Side-chain edits in a minibinder against a Denitratisoma DUF2242 protein

The target was a DUF2242 domain-containing protein from Denitratisoma.

Target sequence: MLPRRLLPLITCCLAAGCAAPSTPLSALSVYPKESFGADTPFEYRIKADSESACEAGRRALLSQGYQVEQKAKALIQGHKAFQPSKEHHTRLEINLVCLAAEPGAVVYANAKQTYFELKASNTSAGLSVTGMGSISMPWIASSENMIKVGEETIADGDFYHRLFALLNRHL

Starting binder sequence: QNDYQKQLIEQFQEVIEEIFEKQEEQEEQDGDDDDDRRNNVQNLIPIFRRIFPRYSDDDDSEEEFRRLIRQIQ

The two are predicted to dock like this:
């Protein structure tokens, strides 16, 4: 004898429609990766004096096509533009500070990456009557703007290791 | 160890002062460049924070860092 009331229980399974993907907060934590070690990737000890270290840093960045400015005796700033796609531009800025630290010098580095997108800033929606034959489209395209959409401090240790290796080749 | 950090702080302060002096000289020649001056110094804040870690057994180092940040802003 099969009970006829088993059919109503099937509809309760449809309520499991919670589709909230959750990233565990532990995956966003940075403190387990923070080592606090003496060998931080953002600093590099050099036997040369601080002025020679910054000159090497300037030449290193120039060798890679950066636009370089010496903002102070101990401060070198380089920037370089990249275009990974037609619509996306990226600017990489590198700052080097060279301080005297017996014996020799220490170089501190900070790199920042800024993301830009090309956005049309036209309002030609109101030009439908005149846009049929009188207004050139090149004028609208020439009004495109680079809009900053993001910024990121580079924390990748391998990036800084490559940077300091390059600097060391120019000593 | 504290002497090493104090020497680095003094050198970093000289860098900041040199940036302000050069920007004042450029300002007298050009007469209009406020946003660049602040951006140049603000780009150094991440470097300063790495030289002087937030947790120091020496409270003077933390107060010195906060004082420098106020001078920049």
């Amino acid at each position: 004898m099969l009970p006829r009331r088993l059919l109503p229980l099937i509809t309760c399974c449809l309520a499991a429609g919670c589709a909230a993907p959750s990233t565990p907060l532990s995956a966003l934590s940075v403190y387990p990766k923070e080592s606090f070690g003496a060998d931080t990737p953002f600093e590099y000890r050099i036997k040369a004096d601080s002025e020679s270290a910054c000159e090497a840093g300037r030449r290193a960045l120039l060798s890679q096509g950066y636009q370089v400015e010496q903002k102070a005796k101990a401060l070198i700033q380089g920037h370089k533009a990249f275009q990974p796609s037609k619509e996306h531009h990226t600017r990489l800025e590198i700052n080097l500070v060279c301080l005297a630290a017996e014996p020799g010098a220490v170089v501190y580095a900070n790199a920042k990456q800024t993301y830009f997108e090309l956005k049309a800033s036209n309002t030609s929606a109101g030009l439908s009557v005149t846009g049929m034959g009188s207004i050139s489209m090149p004028w609208i395209a020439s009004s495109e703007n680079m809009i900053k959409v993001g910024e990121e401090t580079i924390a990748d240790g391998d990036f800084y290791h490559r940077l300091f290796a390059l600097l060391n080749r120019h000593l | 160890q504290n002497d090493y950090q104090k020497q680095l702080i003094e050198q970093f302060q000289e860098v900041i002062e040199e940036i302000f002096e050069k920007q004042e000289e450029q300002e007298e020649q050009d007469g209009d460049d406020d946003d660049d001056r602040r951006n140049n110094v603000q780009n150094l804040i991440p470097i300063f924070r790495r030289i002087f870690p937030r947790y120091s057994d020496d409270d003077d180092s933390e107060e010195e860092f906060r004082r420098l940040i106020r001078q920049i802003q």

All structures and effects on binding were computed rather than measured.

The first candidate changed glutamate 21 to alanine in the binder's first helix, and predicted affinity fell sharply against the starting baseline. Glu21 had made no lasting contact with the target, yet the edited binder could not be placed reliably. The contacts did not explain the loss.

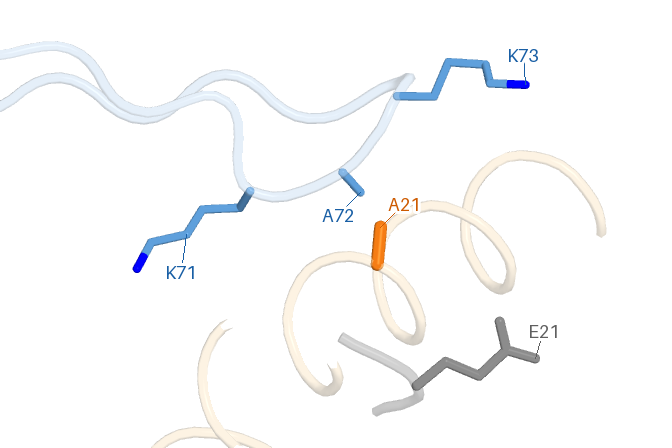
Glutamate 21 to alanine, overlaid on the baseline pose near target Lys71, Ala72 and Lys73, with the old side chain gray, the new one orange and target residues blue. The close-ups each come from a single predicted structure, whose polar contacts are dashed; the text goes by what most predictions agree on, which may be fewer bonds.

Changing the neighboring lysine 22 to valine was computed to be strongly unfavorable. Lys22 had only grazed target Gln70, Lys71 and Ala72, and no dependable complex emerged with valine. This β-branched residue suits helices less well, which may have contributed.

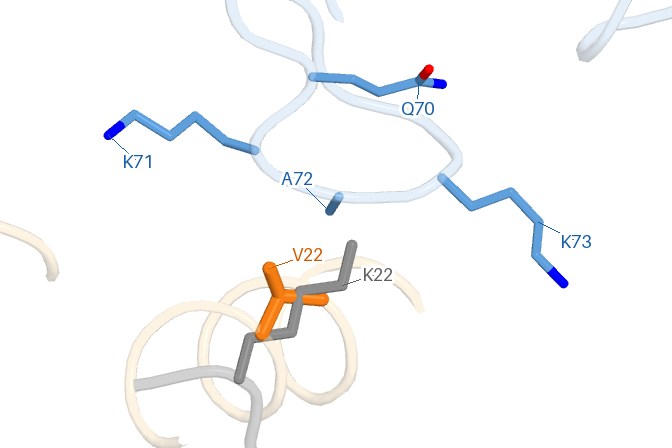
Lysine 22 to valine, overlaid on the baseline pose beside target Gln70 through Lys73.

With glutamate 18 to arginine in the first helix and isoleucine 51 to valine in the second, predicted affinity fell steeply. Glu18 had rested against target Ala72 and Lys73, hydrogen-bonding to the latter's backbone, while Ile51 had met target Tyr108. The new binding mode was uncertain, and either the charge reversal or the shorter hydrophobic side chain could have been responsible.

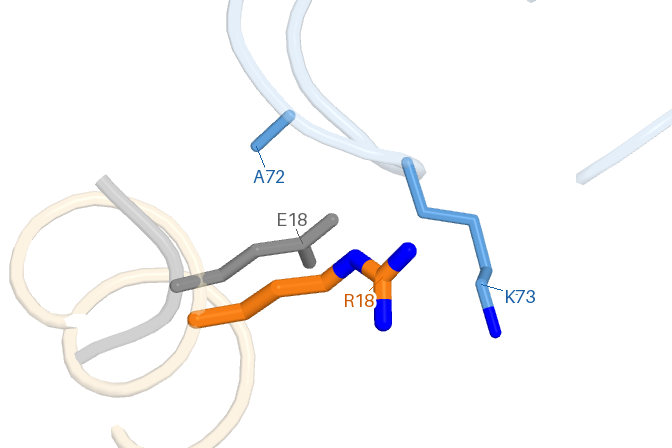
Glutamate 18 to arginine, overlaid on the baseline pose beside target Ala72 and Lys73.

Pairing isoleucine 19 to methionine with isoleucine 47 to asparagine caused a large fall in predicted affinity. Ile19, in the first helix, had touched target Leu75, and Ile47, in the second, had covered target Val97, Tyr108, Ala109 and Asn110. The candidate had no well-defined placement. A polar amide plausibly suited that largely nonpolar patch poorly, although neither edit was tested alone.

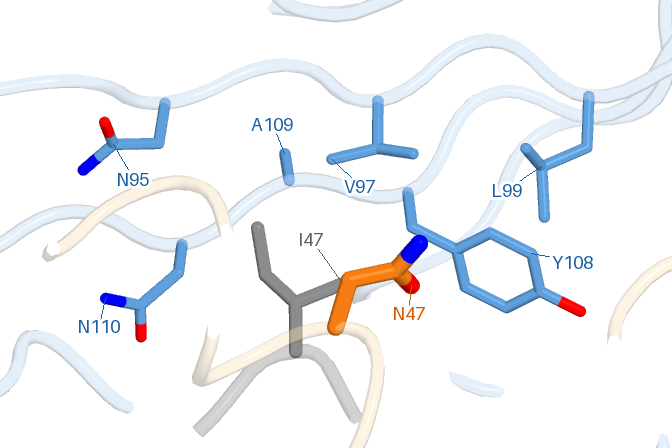
Isoleucine 47 to asparagine, overlaid on the baseline pose near target Val97, Tyr108 and Asn110.

The single edit of isoleucine 51 to methionine was computed to be favorable. Ile51 had contacted only Tyr108 on the target, whereas Met51 also reached Leu99. The longer, flexible side chain probably bridged these hydrophobic strand residues more fully. This candidate became the baseline.

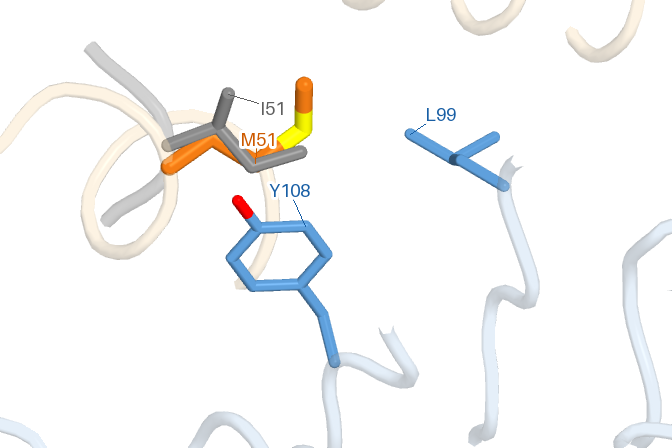
Isoleucine 51 to methionine, with target Leu99 and Tyr108.

When asparagine 43 to isoleucine was combined with isoleucine 47 to methionine in the second helix, predicted affinity fell. Asn43 had hydrogen-bonded to target Glu93 and Lys112, but Ile43 merely lay against target Asn95. Met47 kept the partners of Ile47, while binder Val15, Ile19 and Leu44 lost contact with target Leu75. Both the missing hydrogen bonds and the looser packing may have mattered.

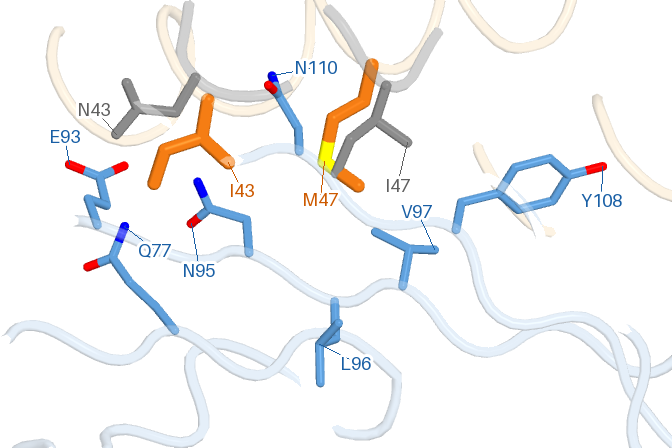
Asparagine 43 to isoleucine and isoleucine 47 to methionine, near target Glu93, Asn95, Val97 and Tyr108.

The next candidate carried asparagine 40 to leucine in the second helix and isoleucine 69 to alanine in the third, and predicted affinity was essentially unchanged. Asn40 had only brushed target Lys71, whereas Leu40 settled against Lys71 and Leu75, and binder Asn39 gained a hydrogen bond to target Lys112. Position 69 had no persistent target contact in either form. The added contacts brought no net benefit, and neither edit was retained.

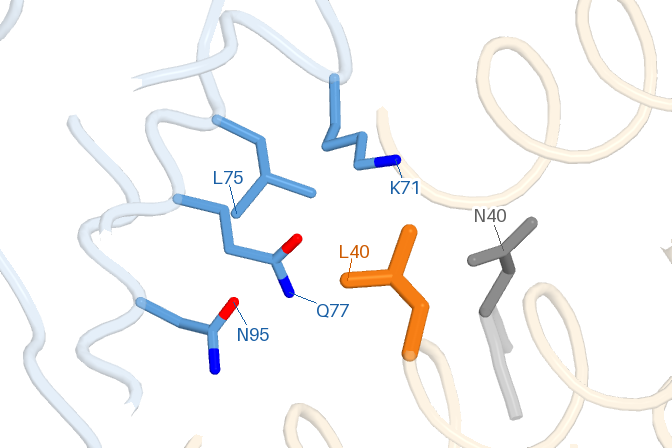
Asparagine 40 to leucine, with target Lys71, Leu75, Gln77 and Asn95.

Combining asparagine 40 to leucine with isoleucine 47 to methionine also left predicted affinity about level. The Leu40 contacts and the Asn39 hydrogen bond reappeared, and Met47 added target Ala109, but binder Pro46 lost target Asn110. Methionine thus appeared tolerable at position 47 in this setting. The baseline stayed as it was.

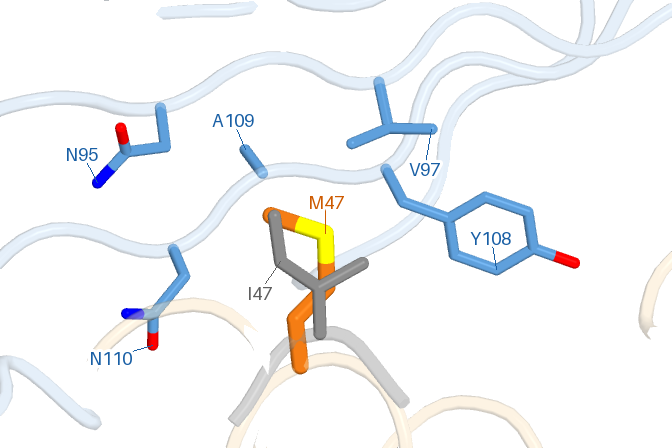
Isoleucine 47 to methionine, with target Asn95, Val97 and Tyr108 through Asn110.

Asparagine 43 to aspartate together with leucine 44 to lysine was computed to be highly unfavorable. Asn43 had bonded to target Glu93 and Lys112, and Leu44 had lain against target Leu75. No trustworthy complex was obtained after the edits. Aspartate may have been repelled by Glu93, and lysine would have brought a charge to a hydrophobic contact.

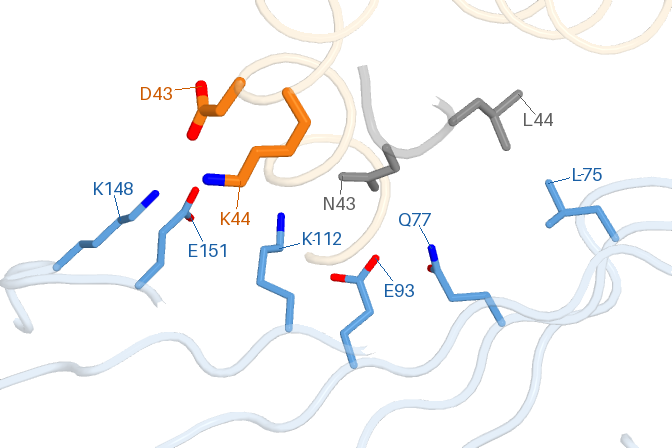
Asparagine 43 to aspartate and leucine 44 to lysine, overlaid on the baseline pose near target Leu75, Glu93 and Lys112.

For glutamate 18 to tyrosine with proline 46 to glutamate, predicted affinity dropped far below the baseline. Glu18 had engaged target Ala72 and the Lys73 backbone, and Pro46, in the second helix, had leaned on target Asn110. The candidate's position was unresolved, so the cost of the bulky ring could not be separated from that of replacing proline.

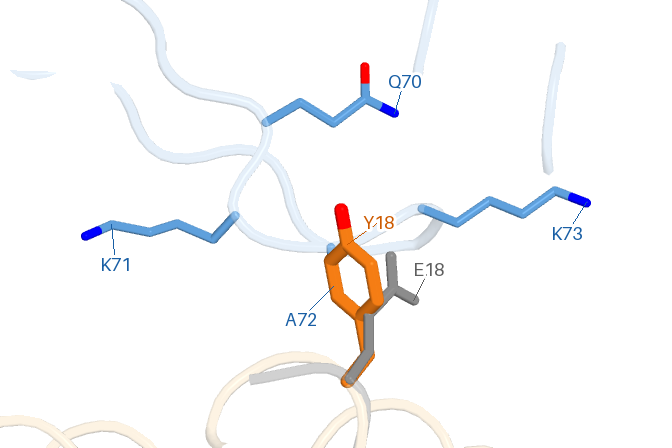
Glutamate 18 to tyrosine, overlaid on the baseline pose beside target Gln70 through Lys73.

With arginine 37 to leucine in the second helix and tyrosine 55 to glycine in the following loop, predicted affinity rose. Neither position contacted the target consistently, before or after. Elsewhere, binder Asn39 gained a hydrogen bond to target Lys112, and binder Arg50 reached target Tyr108. The benefit was presumably indirect, perhaps a shift in how the second helix sat. Both edits entered the baseline.

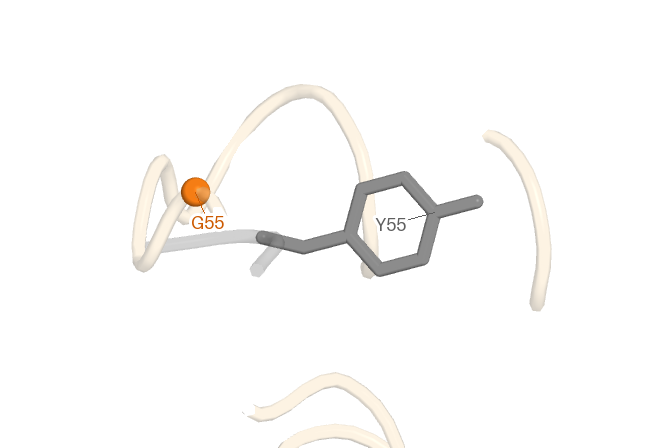
Tyrosine 55 to glycine, with the earlier binder overlaid on the new pose and no target residue close enough to draw.

Asparagine 40 to leucine paired with arginine 50 to aspartate was computed to be favorable. Leu40 turned glancing contacts with target Lys71 and Gln77 into packing against Lys71 and Leu75. Farther along the second helix, Asp50 kept the partners of Arg50, target Phe42 and Tyr108. Leu40 had brought no gain in earlier pairings, which hinted at a role for aspartate, but the background had changed and neither edit was isolated. Both were carried forward.

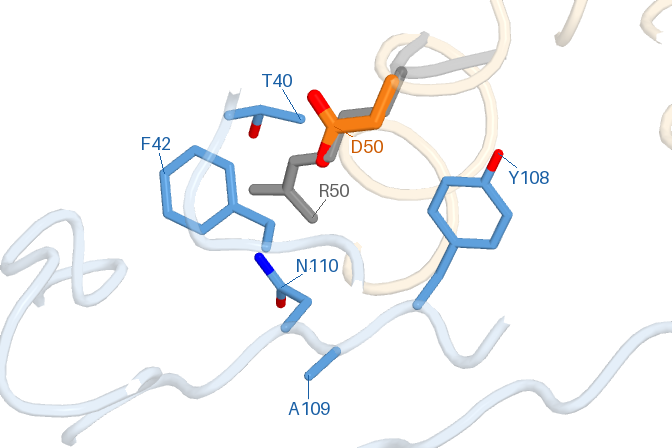
Arginine 50 to aspartate, near target Thr40, Phe42 and Tyr108.

Asparagine 43 to isoleucine and isoleucine 47 to methionine were then applied to this baseline, and predicted affinity fell sharply. Ile43 met target Asn95 and Asn110 but gave up the hydrogen bonds to Glu93 and Lys112, as did binder Asn39. Met47 added target Asn95, while binder Pro46 lost Asn110. The new packing apparently could not replace the polar network.

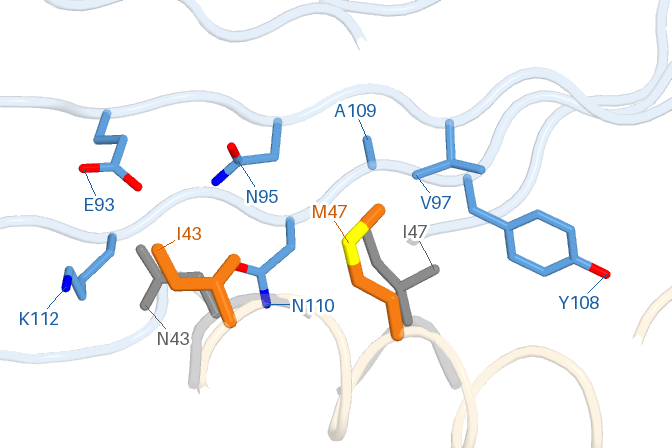
Asparagine 43 to isoleucine and isoleucine 47 to methionine, near target Glu93, Asn95, Asn110 and Lys112.

Isoleucine 19 to valine with asparagine 43 to isoleucine was computed to be very unfavorable. The shorter Val19 only skimmed target Lys71, Ala72 and Leu75, and Ile43 traded the hydrogen bonds of Asn43 for contact with target Asn95, Val97 and Asn110. Binder Leu40, Leu44 and Pro46 parted from target Lys71, Leu75 and Asn110, respectively. A new salt bridge from binder Asp36 to target Lys71 evidently did not compensate.

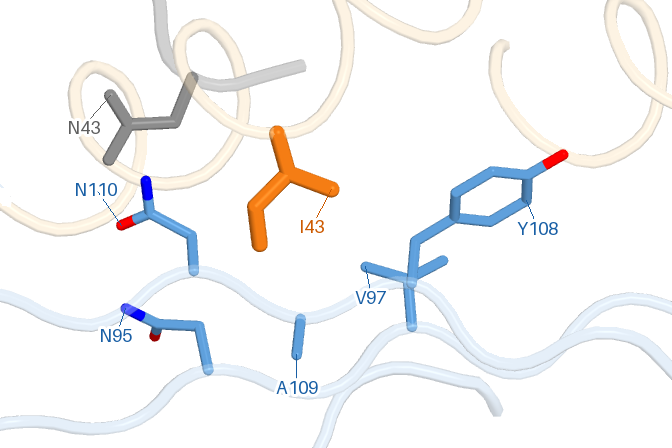
Asparagine 43 to isoleucine, with the earlier binder overlaid on the new pose near target Asn95, Val97 and Asn110.

Changing leucine 8 to alanine in the first helix and arginine 54 to lysine in the loop greatly lowered predicted affinity. Leu8 had sat against target Leu99 and Tyr108, and Arg54 against target Thr40. The resulting complex was too uncertain to assign contacts. Lost hydrophobic bulk at position 8 was a plausible cause, though the loop edit could not be excluded.

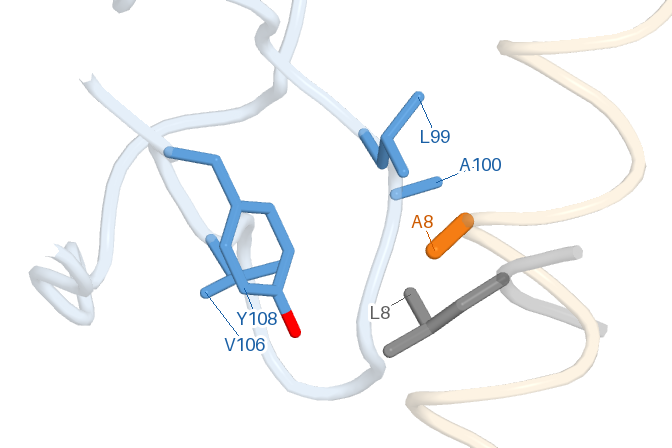
Leucine 8 to alanine, overlaid on the baseline pose near target Leu99, Ala100, Val106 and Tyr108.

The best design overall carried arginine 37 to leucine, asparagine 40 to leucine, arginine 50 to aspartate, isoleucine 51 to methionine and tyrosine 55 to glycine. Its predicted affinity was far above that of the starting binder, and its interface was modelled with confidence.

Final binder sequence: QNDYQKQLIEQFQEVIEEIFEKQEEQEEQDGDDDDDLRNLVQNLIPIFRDMFPRGSDDDDSEEEFRRLIRQIQ

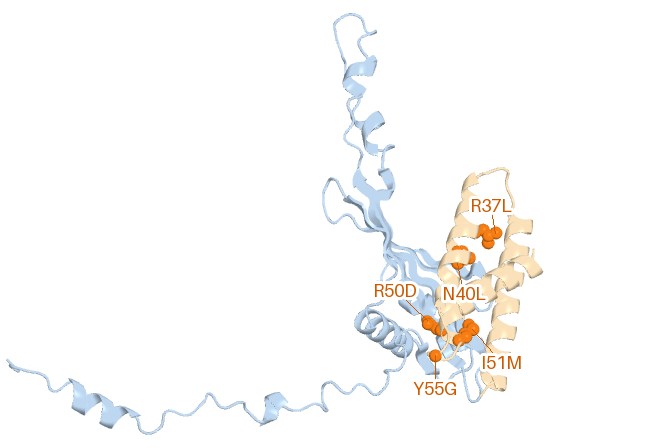
The whole final complex, with the target pale blue, the binder pale orange and side chains that differ from the start as orange spheres.

Taken together, the predictions favored a binder whose first two helices laid hydrophobic side chains across the target's strands. Binder Leu8 and Met51 covered target Leu99 and Tyr108, and methionine at 51 was the only gain traced to a single edit. Binder Phe12 and Ile47 met target Val97, while binder Val15, Ile19, Leu40 and Leu44 gathered around target Leu75. The favored polar contacts were neutral amides at binder positions 39 and 43, able to bond to both target Glu93 and Lys112, with binder Gln11 and Glu18 bonding to the target backbone at Ala100 and Lys73. Binder Leu37 with Gly55, and Leu40 with Asp50, were favored as pairs.

The predictions disfavored isoleucine or aspartate at binder position 43, polar or charged replacements at 44 and 47, smaller side chains at 8, 19 and 51, and arginine or tyrosine at 18, although all this evidence came from paired edits. Single edits also argued for keeping binder Glu21 and Lys22, despite their having little or no contact with the target.